Client: One valine in a loop of the target touches both a helix and a strand of my starting binder. The target is a YD repeat-containing protein from Pseudomonadota, possibly a single domain of it, and the binder is a 76-residue miniprotein.

Target: MSPRFFLSYTGVRLPLQLVEELPEATLRNRNTWFRAEYDAQGALIRVEKIVYGEVEMTHRYTYDSELRLQEAIVTFADEEPQIMRFSEASA

Starting binder: MKELVFEKLREEFPNARILRVLKDDEYSLTFYALIEGKEYRVSVRYEVDNDGRRWADMRFTIVGMKYSLLFMYAKL

This is the structural model for those sequences.
Amino acid sequence: MSPRFFLSYTGVRLPLQLVEELPEATLRNRNTWFRAEYDAQGALIRVEKIVYGEVEMTHRYTYDSELRLQEAIVTFADEEPQIMRFSEASA
Amino acid sequence: MKELVFEKLREEFPNARILRVLKDDEYSLTFYALIEGKEYRVSVRYEVDNDGRRWADMRFTIVGMKYSLLFMYAKL
């Protein structure tokens, strides 16, 4: 699926709740924005925070057969990936 | 400005208690907070968008852990 672009996210829990969708043509006028990728089922699988043209943070999400978040891999620039696994009761 | 950050934090976690501020300068804020029974080290970096609006990019790490568990992006 084609990527989508957003100004921000809301809340504190994963997966990120992206808000304020941006047309791709407007990105050149901004210093910070988020790029989102979705699987064929429409679930959010990857988010990149872009700051001055560079990826500052990446989230990768994996879901179980019930579409519940199973794993998140969060990578900040120049840091080791953080791997978070979710149990059925902790969402 | 740390007061705005604390206000945004309390909007999400009404019972959050600020325990101690470790760093407070123009570009960043680091503090400990008690949130839902757990002590967090909260690291904040301030950002300014093209419209001059300030944002707080916040990472929350439970004390004793090496990586962040919660993330907040707040418009100040």

Consultant: That valine is the target's Val12, part of a site made of strands and loops. Every structure here is computed rather than measured, as is every verdict on whether binding rises, falls or holds. Each mutant is built on the best design so far, the incumbent, and compared with it.

Client: Take p.Tyr73His. The binder's Tyr73, in strand 5, rests against the target's Ser8, Tyr9, Phe34 and Lys49.

Consultant: The modelled interaction gets stronger, making this the incumbent. His73 keeps Tyr9 and Phe34, leaves Lys49 and hydrogen-bonds to Ser8, while the binder's Trp55 reaches the target's Leu7. A smaller ring with polar nitrogens probably suits this partly aromatic, partly polar spot.

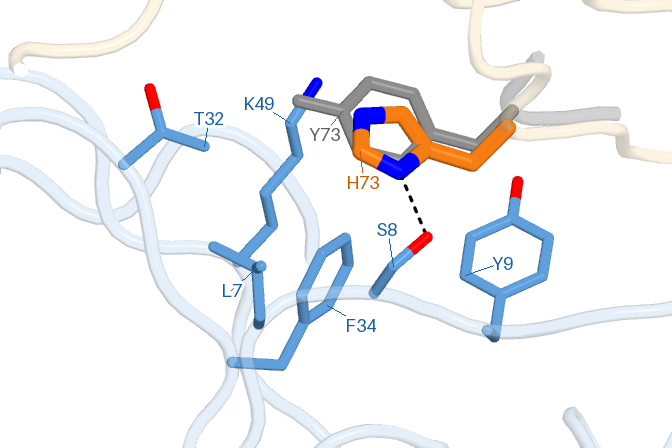
Close-up of p.Tyr73His near Ser8, Tyr9 and Phe34, with the old side chain gray, the new one orange and target residues blue. These views use one predicted model apiece and draw its polar contacts as dashes; the text follows the consensus of the predictions, so the two can differ.

Client: What about p.Asn50Ser/p.Leu69Met? Loop residue Asn50 hydrogen-bonds to the target's Asn29 and Asn31 and lies against Arg30; Leu69, in strand 5, grazes the target's Met84.

Consultant: The pair is predicted to be helpful, and both mutations are carried forward. Ser50 stays against Arg30 and hydrogen-bonds with the Asn31 backbone, while Met69 still only brushes Met84. A short polar side chain may fit that loop better, but neither mutation can be credited alone.

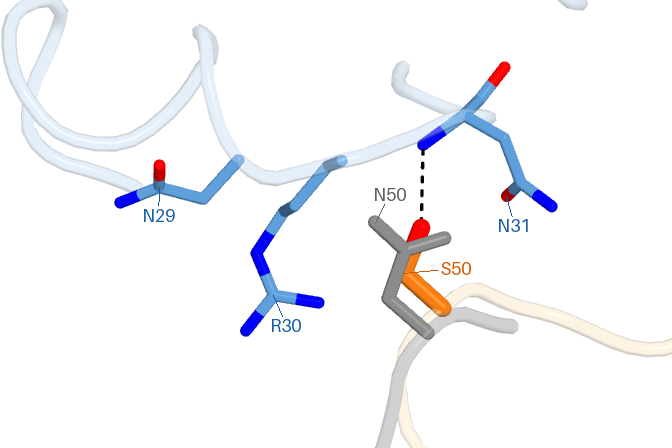
The p.Asn50Ser mutation beside the target's Asn29, Arg30 and Asn31.

Client: And p.Ser68Ala/p.Met72Ile? Ser68, in a loop, makes a backbone hydrogen bond to the target's Gln82. Met72, in strand 5, makes one to Tyr9 and leans on Val12.

Consultant: The modelled interaction gets much weaker. Those contacts survive and Ala68 reaches the target's Phe76, but the binder's Arg59 loses its salt bridge to Glu79 and its Leu70 leaves Val12. Branched isoleucine might crowd the neighboring backbones, though the mutations are not separated.

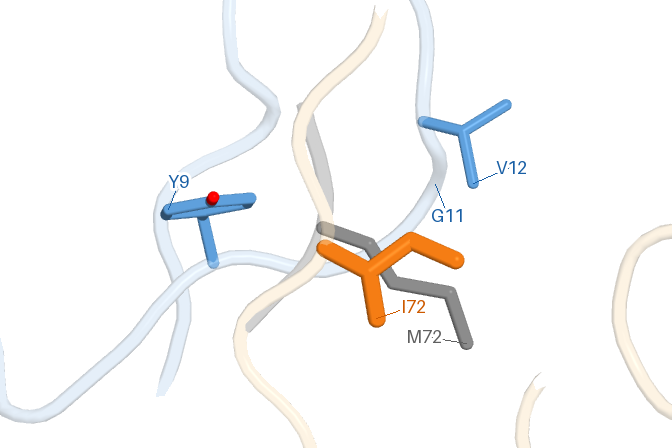
The p.Met72Ile mutation with the target's Tyr9, Gly11 and Val12.

Client: How does p.Ser50Ala/p.Asp57Tyr fare? Ser50 holds the target's Arg30 and Asn31. Asp57, in strand 4, forms a salt bridge with the target's Lys49, close to the like-charged Glu56.

Consultant: It is predicted to be very harmful. No reliable bound arrangement emerges, so there are no new contacts to read. Losing either the hydroxyl or the charge could matter.

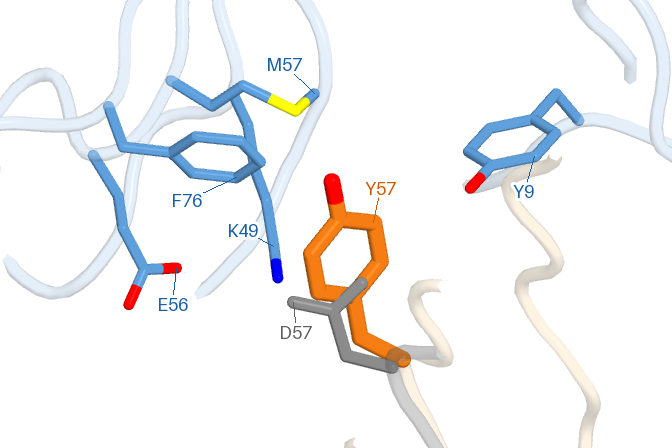
The p.Asp57Tyr mutation of this pair, near the target's Lys49, Glu56 and Phe76.

Client: Then p.Asp57Tyr alone, again replacing the partner of the target's Lys49?

Consultant: Here too the modelled interaction gets far weaker, so this mutation is enough by itself. Tyr57 settles against the target's Met57 and Phe76, without the salt bridge. Greasy contact apparently cannot replace a compact acid facing the lysine, even with Glu56 nearby.

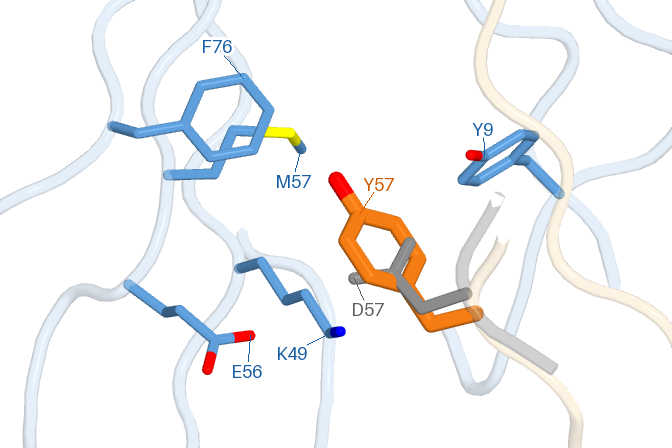
The single p.Asp57Tyr mutation among the target's Lys49, Glu56, Met57 and Phe76.

Client: Consider p.Asp51Ile/p.Arg53Tyr. Loop residue Asp51 pairs with the target's Arg30, and Arg53, in strand 4, sits near that same positive charge.

Consultant: Together they are predicted to be harmless, but bring no gain, so the incumbent stays. Neither new residue touches the target consistently. Removing an attraction and a repulsion at once may simply cancel out.

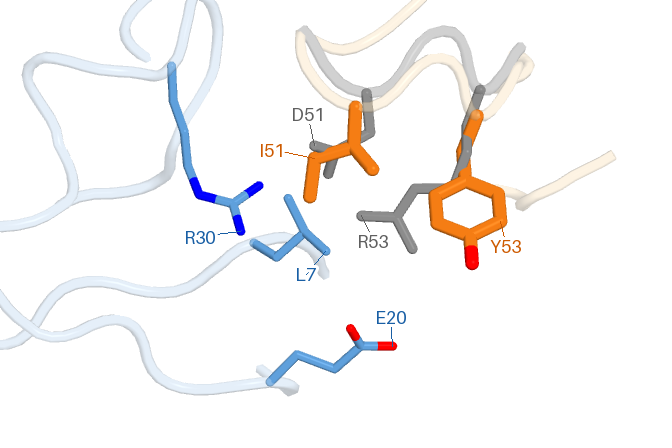
The p.Asp51Ile/p.Arg53Tyr mutations with the target's Leu7, Glu20 and Arg30.

Client: What happens with p.Glu12Arg? Glu12, in helix 1, lies against the target's Gly11 and Val12.

Consultant: The modelled interaction gets weaker. Arg12 keeps Val12 but not Gly11, and the binder's Trp55 slips off Leu7. Glutamate's shape and charge may both suit this loop, although it has no salt bridge to explain the preference.

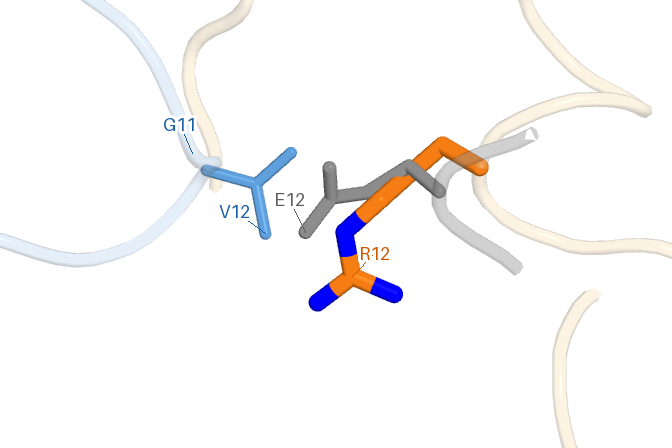
The p.Glu12Arg mutation next to the target's Gly11 and Val12.

Client: And p.Glu36Arg/p.Arg59Glu? Loop residue Glu36 forms a salt bridge with the target's Arg13. Arg59, in strand 4, forms one with Glu79 and rests on Phe76.

Consultant: This double reversal is predicted to be severely harmful, and the binder finds no dependable placement. Each new side chain would face its own charge, so repulsion is the likely cause, with the share of each unknown.

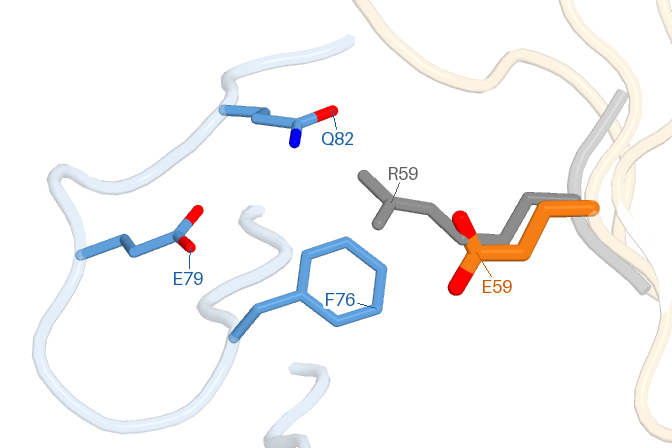
The p.Arg59Glu mutation near the target's Phe76, Glu79 and Gln82.

Client: What of p.Met72Arg/p.His73Asp? Met72 meets the target's Tyr9 and Val12; His73 bonds to Ser8 and contacts Tyr9 and Phe34.

Consultant: The modelled interaction gets much weaker, with no trustworthy structure for the complex. Charges probably sit badly against these largely nonpolar neighbors, and the histidine ring is gone too. Either mutation could be responsible.

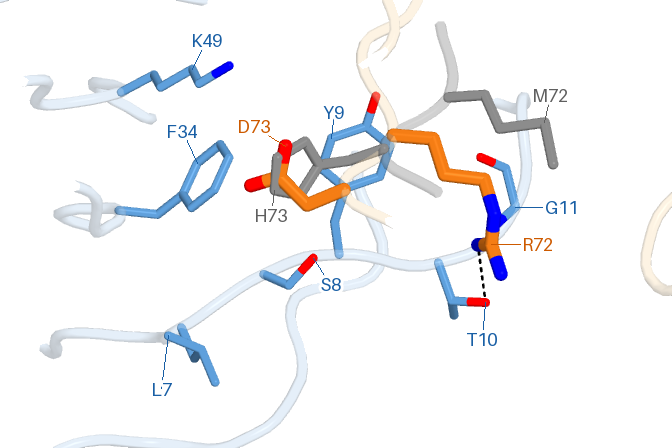
The p.Met72Arg/p.His73Asp mutations around the target's Ser8, Tyr9, Gly11 and Phe34.

Client: Now p.Phe71Glu/p.His73Tyr. Phe71, in strand 5, pairs its backbone with the target's Val12 and nestles among Leu14, His59, Val74 and Phe76. His73 has Ser8, Tyr9 and Phe34.

Consultant: The combination is predicted to be very harmful, and its position on the target is uncertain. The starting binder docks with Tyr73, so suspicion falls mainly on Glu71, which would bury a charge in a mostly hydrophobic pocket.

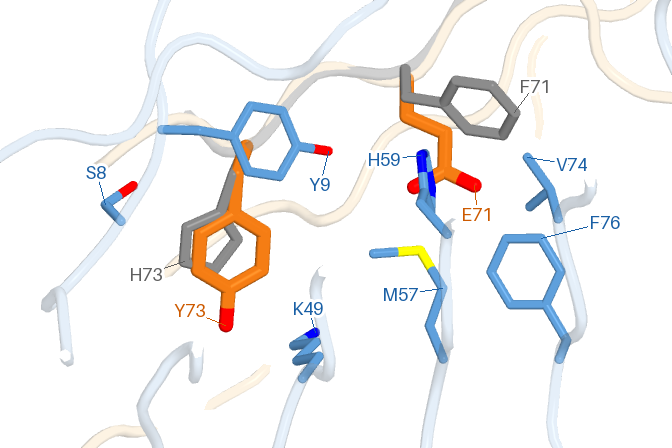
The p.Phe71Glu/p.His73Tyr mutant laid onto the earlier design's pose, near the target's Tyr9, His59, Val74 and Phe76.

Client: How about p.Ser68Leu, where the serine's backbone bonds to the target's Gln82?

Consultant: The modelled interaction is about unchanged. Leu68 skims the target's Met84, while the Gln82 bond and the salt bridge from the binder's Arg59 to Glu79 disappear. Neither looks essential, which also makes that bridge a doubtful explanation for the p.Ser68Ala/p.Met72Ile result.

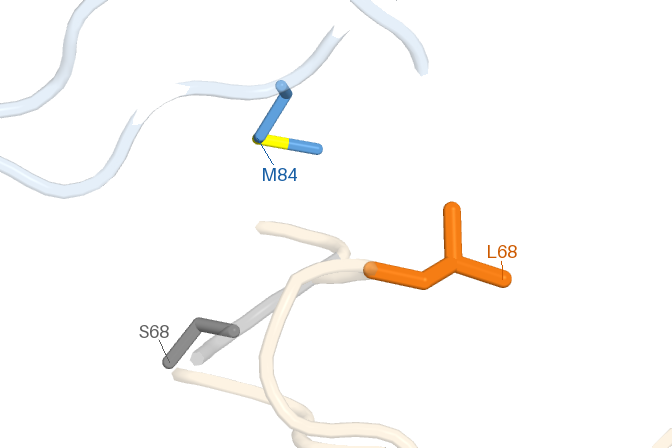
The p.Ser68Leu mutation near the target's Met84, with the old binder laid onto the new pose.

Client: And p.Glu12Met/p.Ser50Asp? Glu12 touches the target's Gly11 and Val12, and Ser50 engages Arg30 and Asn31.

Consultant: For this mutant the modelled interaction gets weaker. Met12 keeps both neighbors, and Asp50 still bonds to the Asn31 backbone but forms no salt bridge with Arg30. The binder's Glu36 loses its bridge to Arg13, which may contribute; the local contacts single out neither mutation.

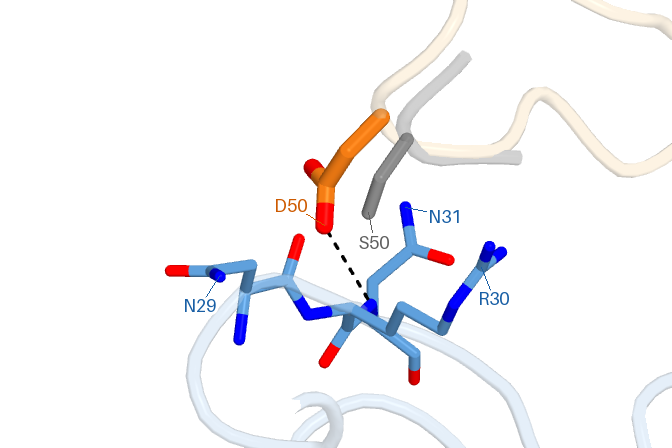
The p.Ser50Asp mutation against the target's Asn29, Arg30 and Asn31.

Client: What does p.Arg45Gln do? Arg45, in strand 3, has no lasting contact with the target.

Consultant: It is predicted to be harmless, without displacing the incumbent. Gln45 makes no lasting contact either, so the position probably lies outside the working interface.

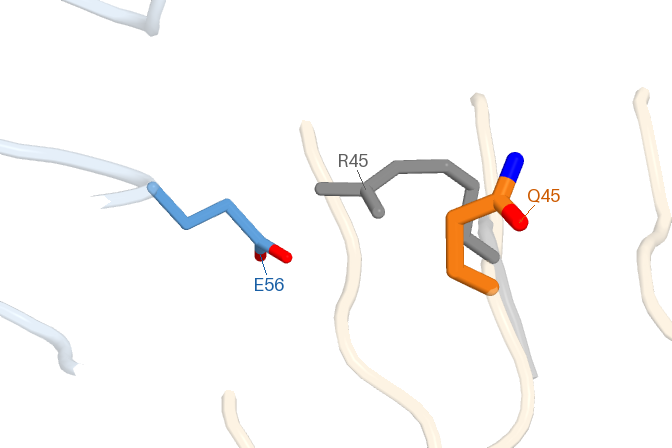
The p.Arg45Gln mutation and the target's Glu56.

Client: Take p.Glu12Asp/p.Arg59Gln. Glu12 sits on the target's Gly11 and Val12; Arg59 has Phe76 and the Glu79 salt bridge.

Consultant: These mutations are predicted to be harmful together. Shorter Asp12 reaches only Val12, and neutral Gln59 keeps Phe76 without the bridge. Either loss could count, though every mutant replacing Glu12 has fallen behind, hinting that its length and charge matter jointly.

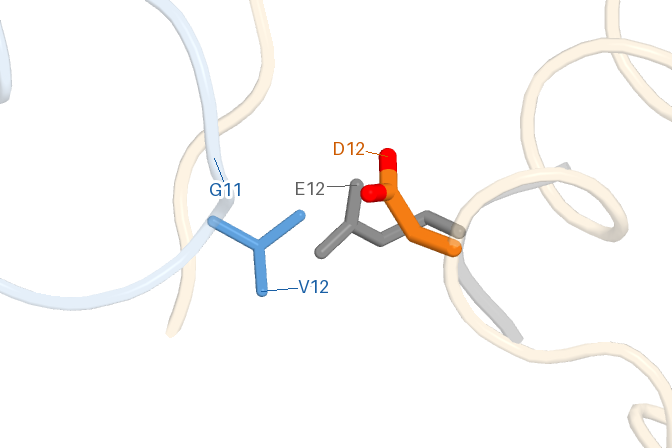
The p.Glu12Asp mutation beside the target's Gly11 and Val12.

Client: And p.Met69Lys, at a residue that only brushes the target's Met84?

Consultant: The modelled interaction holds roughly steady. Lys69 lightly touches Gln82 and Met84, and the binder's Arg53 gains a salt bridge to the target's Glu20 without evident benefit. So peripheral a position can probably leave a charge in water.

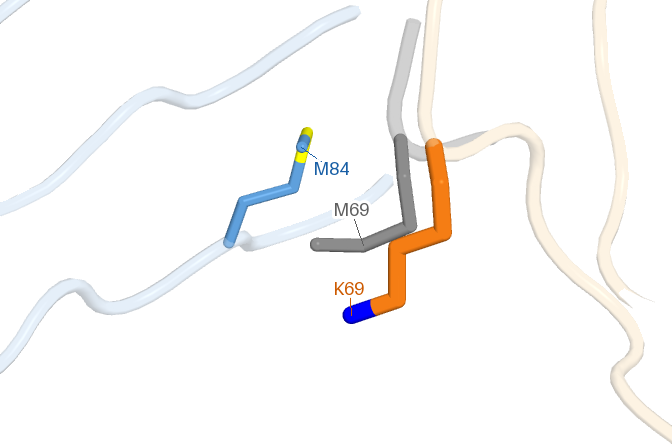
The p.Met69Lys mutation near the target's Met84.

Client: What about p.Arg45Glu/p.Ser68Asn? Arg45 stands clear of the target, and Ser68 has its backbone bond to the target's Gln82.

Consultant: The pair is predicted to be harmless, no more, and is not kept. Neither new residue makes steady contact with the target. Tolerating both a charge reversal and the lost bond suggests that these positions contribute little.

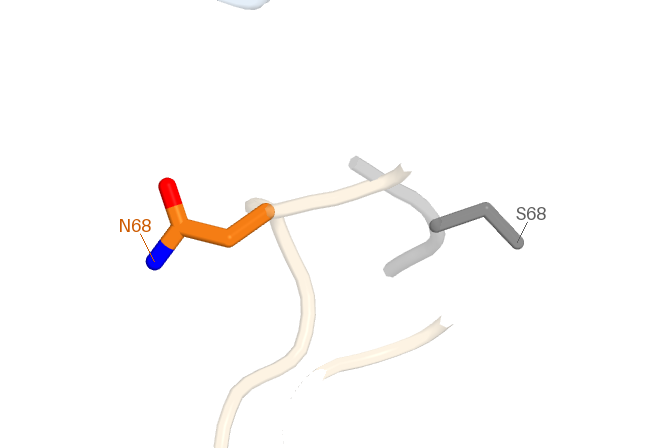
The p.Ser68Asn mutation, with the old binder laid onto the new pose and no target residue close enough to draw.

Client: Consider p.Phe71Trp. Phe71 occupies the target's pocket of Leu14, His59, Val74 and Phe76, its backbone bonded to Val12.

Consultant: The modelled interaction gets far weaker. Trp71 retains the backbone bond and Leu14, but exchanges His59, Val74 and Phe76 for Tyr9 and Met84. The larger ring seems unable to sit where phenylalanine does, so size matters here as well as hydrophobicity.

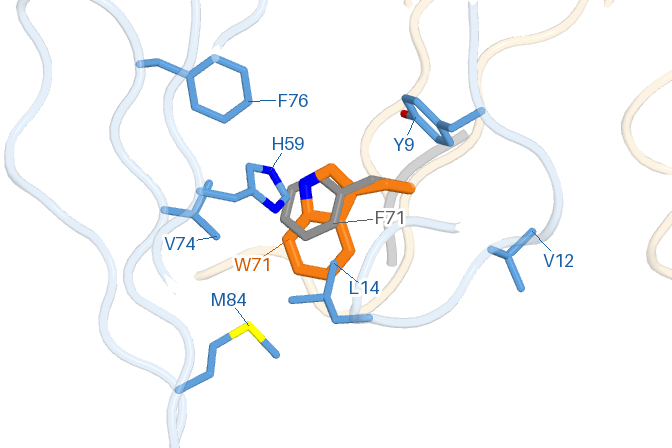
The p.Phe71Trp mutation among the target's Tyr9, Leu14, His59, Val74, Phe76 and Met84.

Client: And p.Met72Gly? Met72 leans on the target's Val12, with a backbone bond to Tyr9.

Consultant: That mutation is predicted to be helpful and joins the incumbent. Gly72 keeps the Tyr9 bond, and the binder's Phe60 now meets Val12. His73 adds a backbone bond to the target's Ser8, and Phe71 reaches Met84. Removing the side chain probably lets the strand lie closer, consistent with the poor showing of the mutants carrying isoleucine or arginine here.

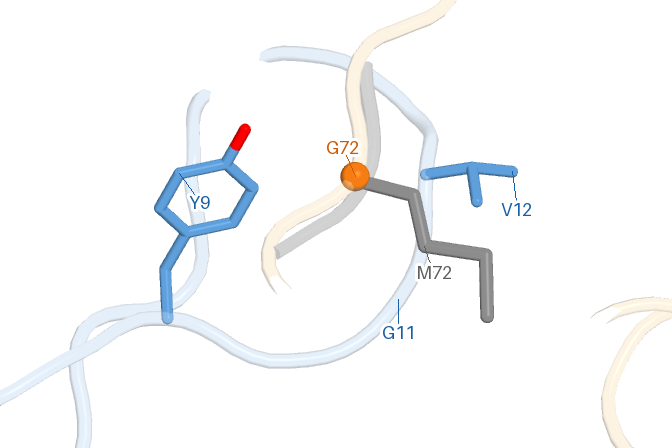
The p.Met72Gly mutation with the target's Tyr9, Gly11 and Val12.

Client: Which design comes out best overall?

Consultant: The one carrying p.Asn50Ser/p.Leu69Met/p.Met72Gly/p.Tyr73His. Its modelled interaction is far stronger than the starting binder's, and its interface is predicted with confidence.

Final binder: MKELVFEKLREEFPNARILRVLKDDEYSLTFYALIEGKEYRVSVRYEVDSDGRRWADMRFTIVGMKYSMLFGHAKL

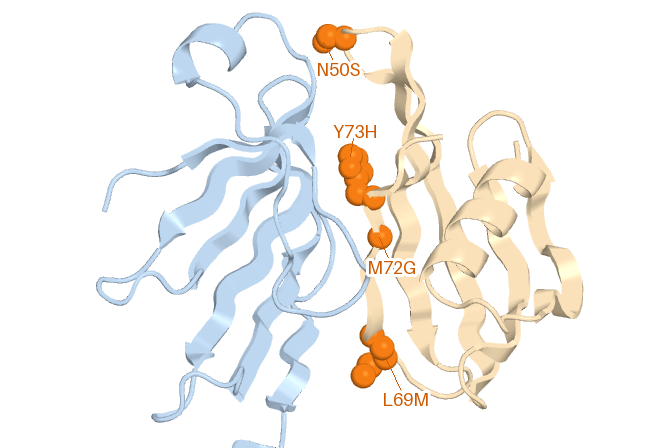
The whole final complex, with the target pale blue, the binder pale orange and side chains that differ from the start as orange spheres.

Client: So what does this target want from a binder?

Consultant: The predictions favor a strand 5 that bonds through its backbone to the target's Ser8, Tyr9 and Val12. Along it they favor phenylalanine at 71 for the hydrophobic pocket, glycine at 72 for a close approach, and histidine at 73 to contact Tyr9 and Phe34 while bonding to Ser8.

Elsewhere on the binder they favor Asp57 opposite the target's Lys49, and Glu12 against its Val12 loop. The evidence for small, polar Ser50, and for Glu36 and Arg59 opposite the target's Arg13 and Glu79, comes from paired mutations and is less certain. Binder positions 45, 68 and 69 look tolerant, as do 51 and 53 when changed together.

The predictions argue against tryptophan or a charge at 71, bulk at 72, trading the acid at 57 for an aromatic ring, and reversing the charges at 36 and 59 together.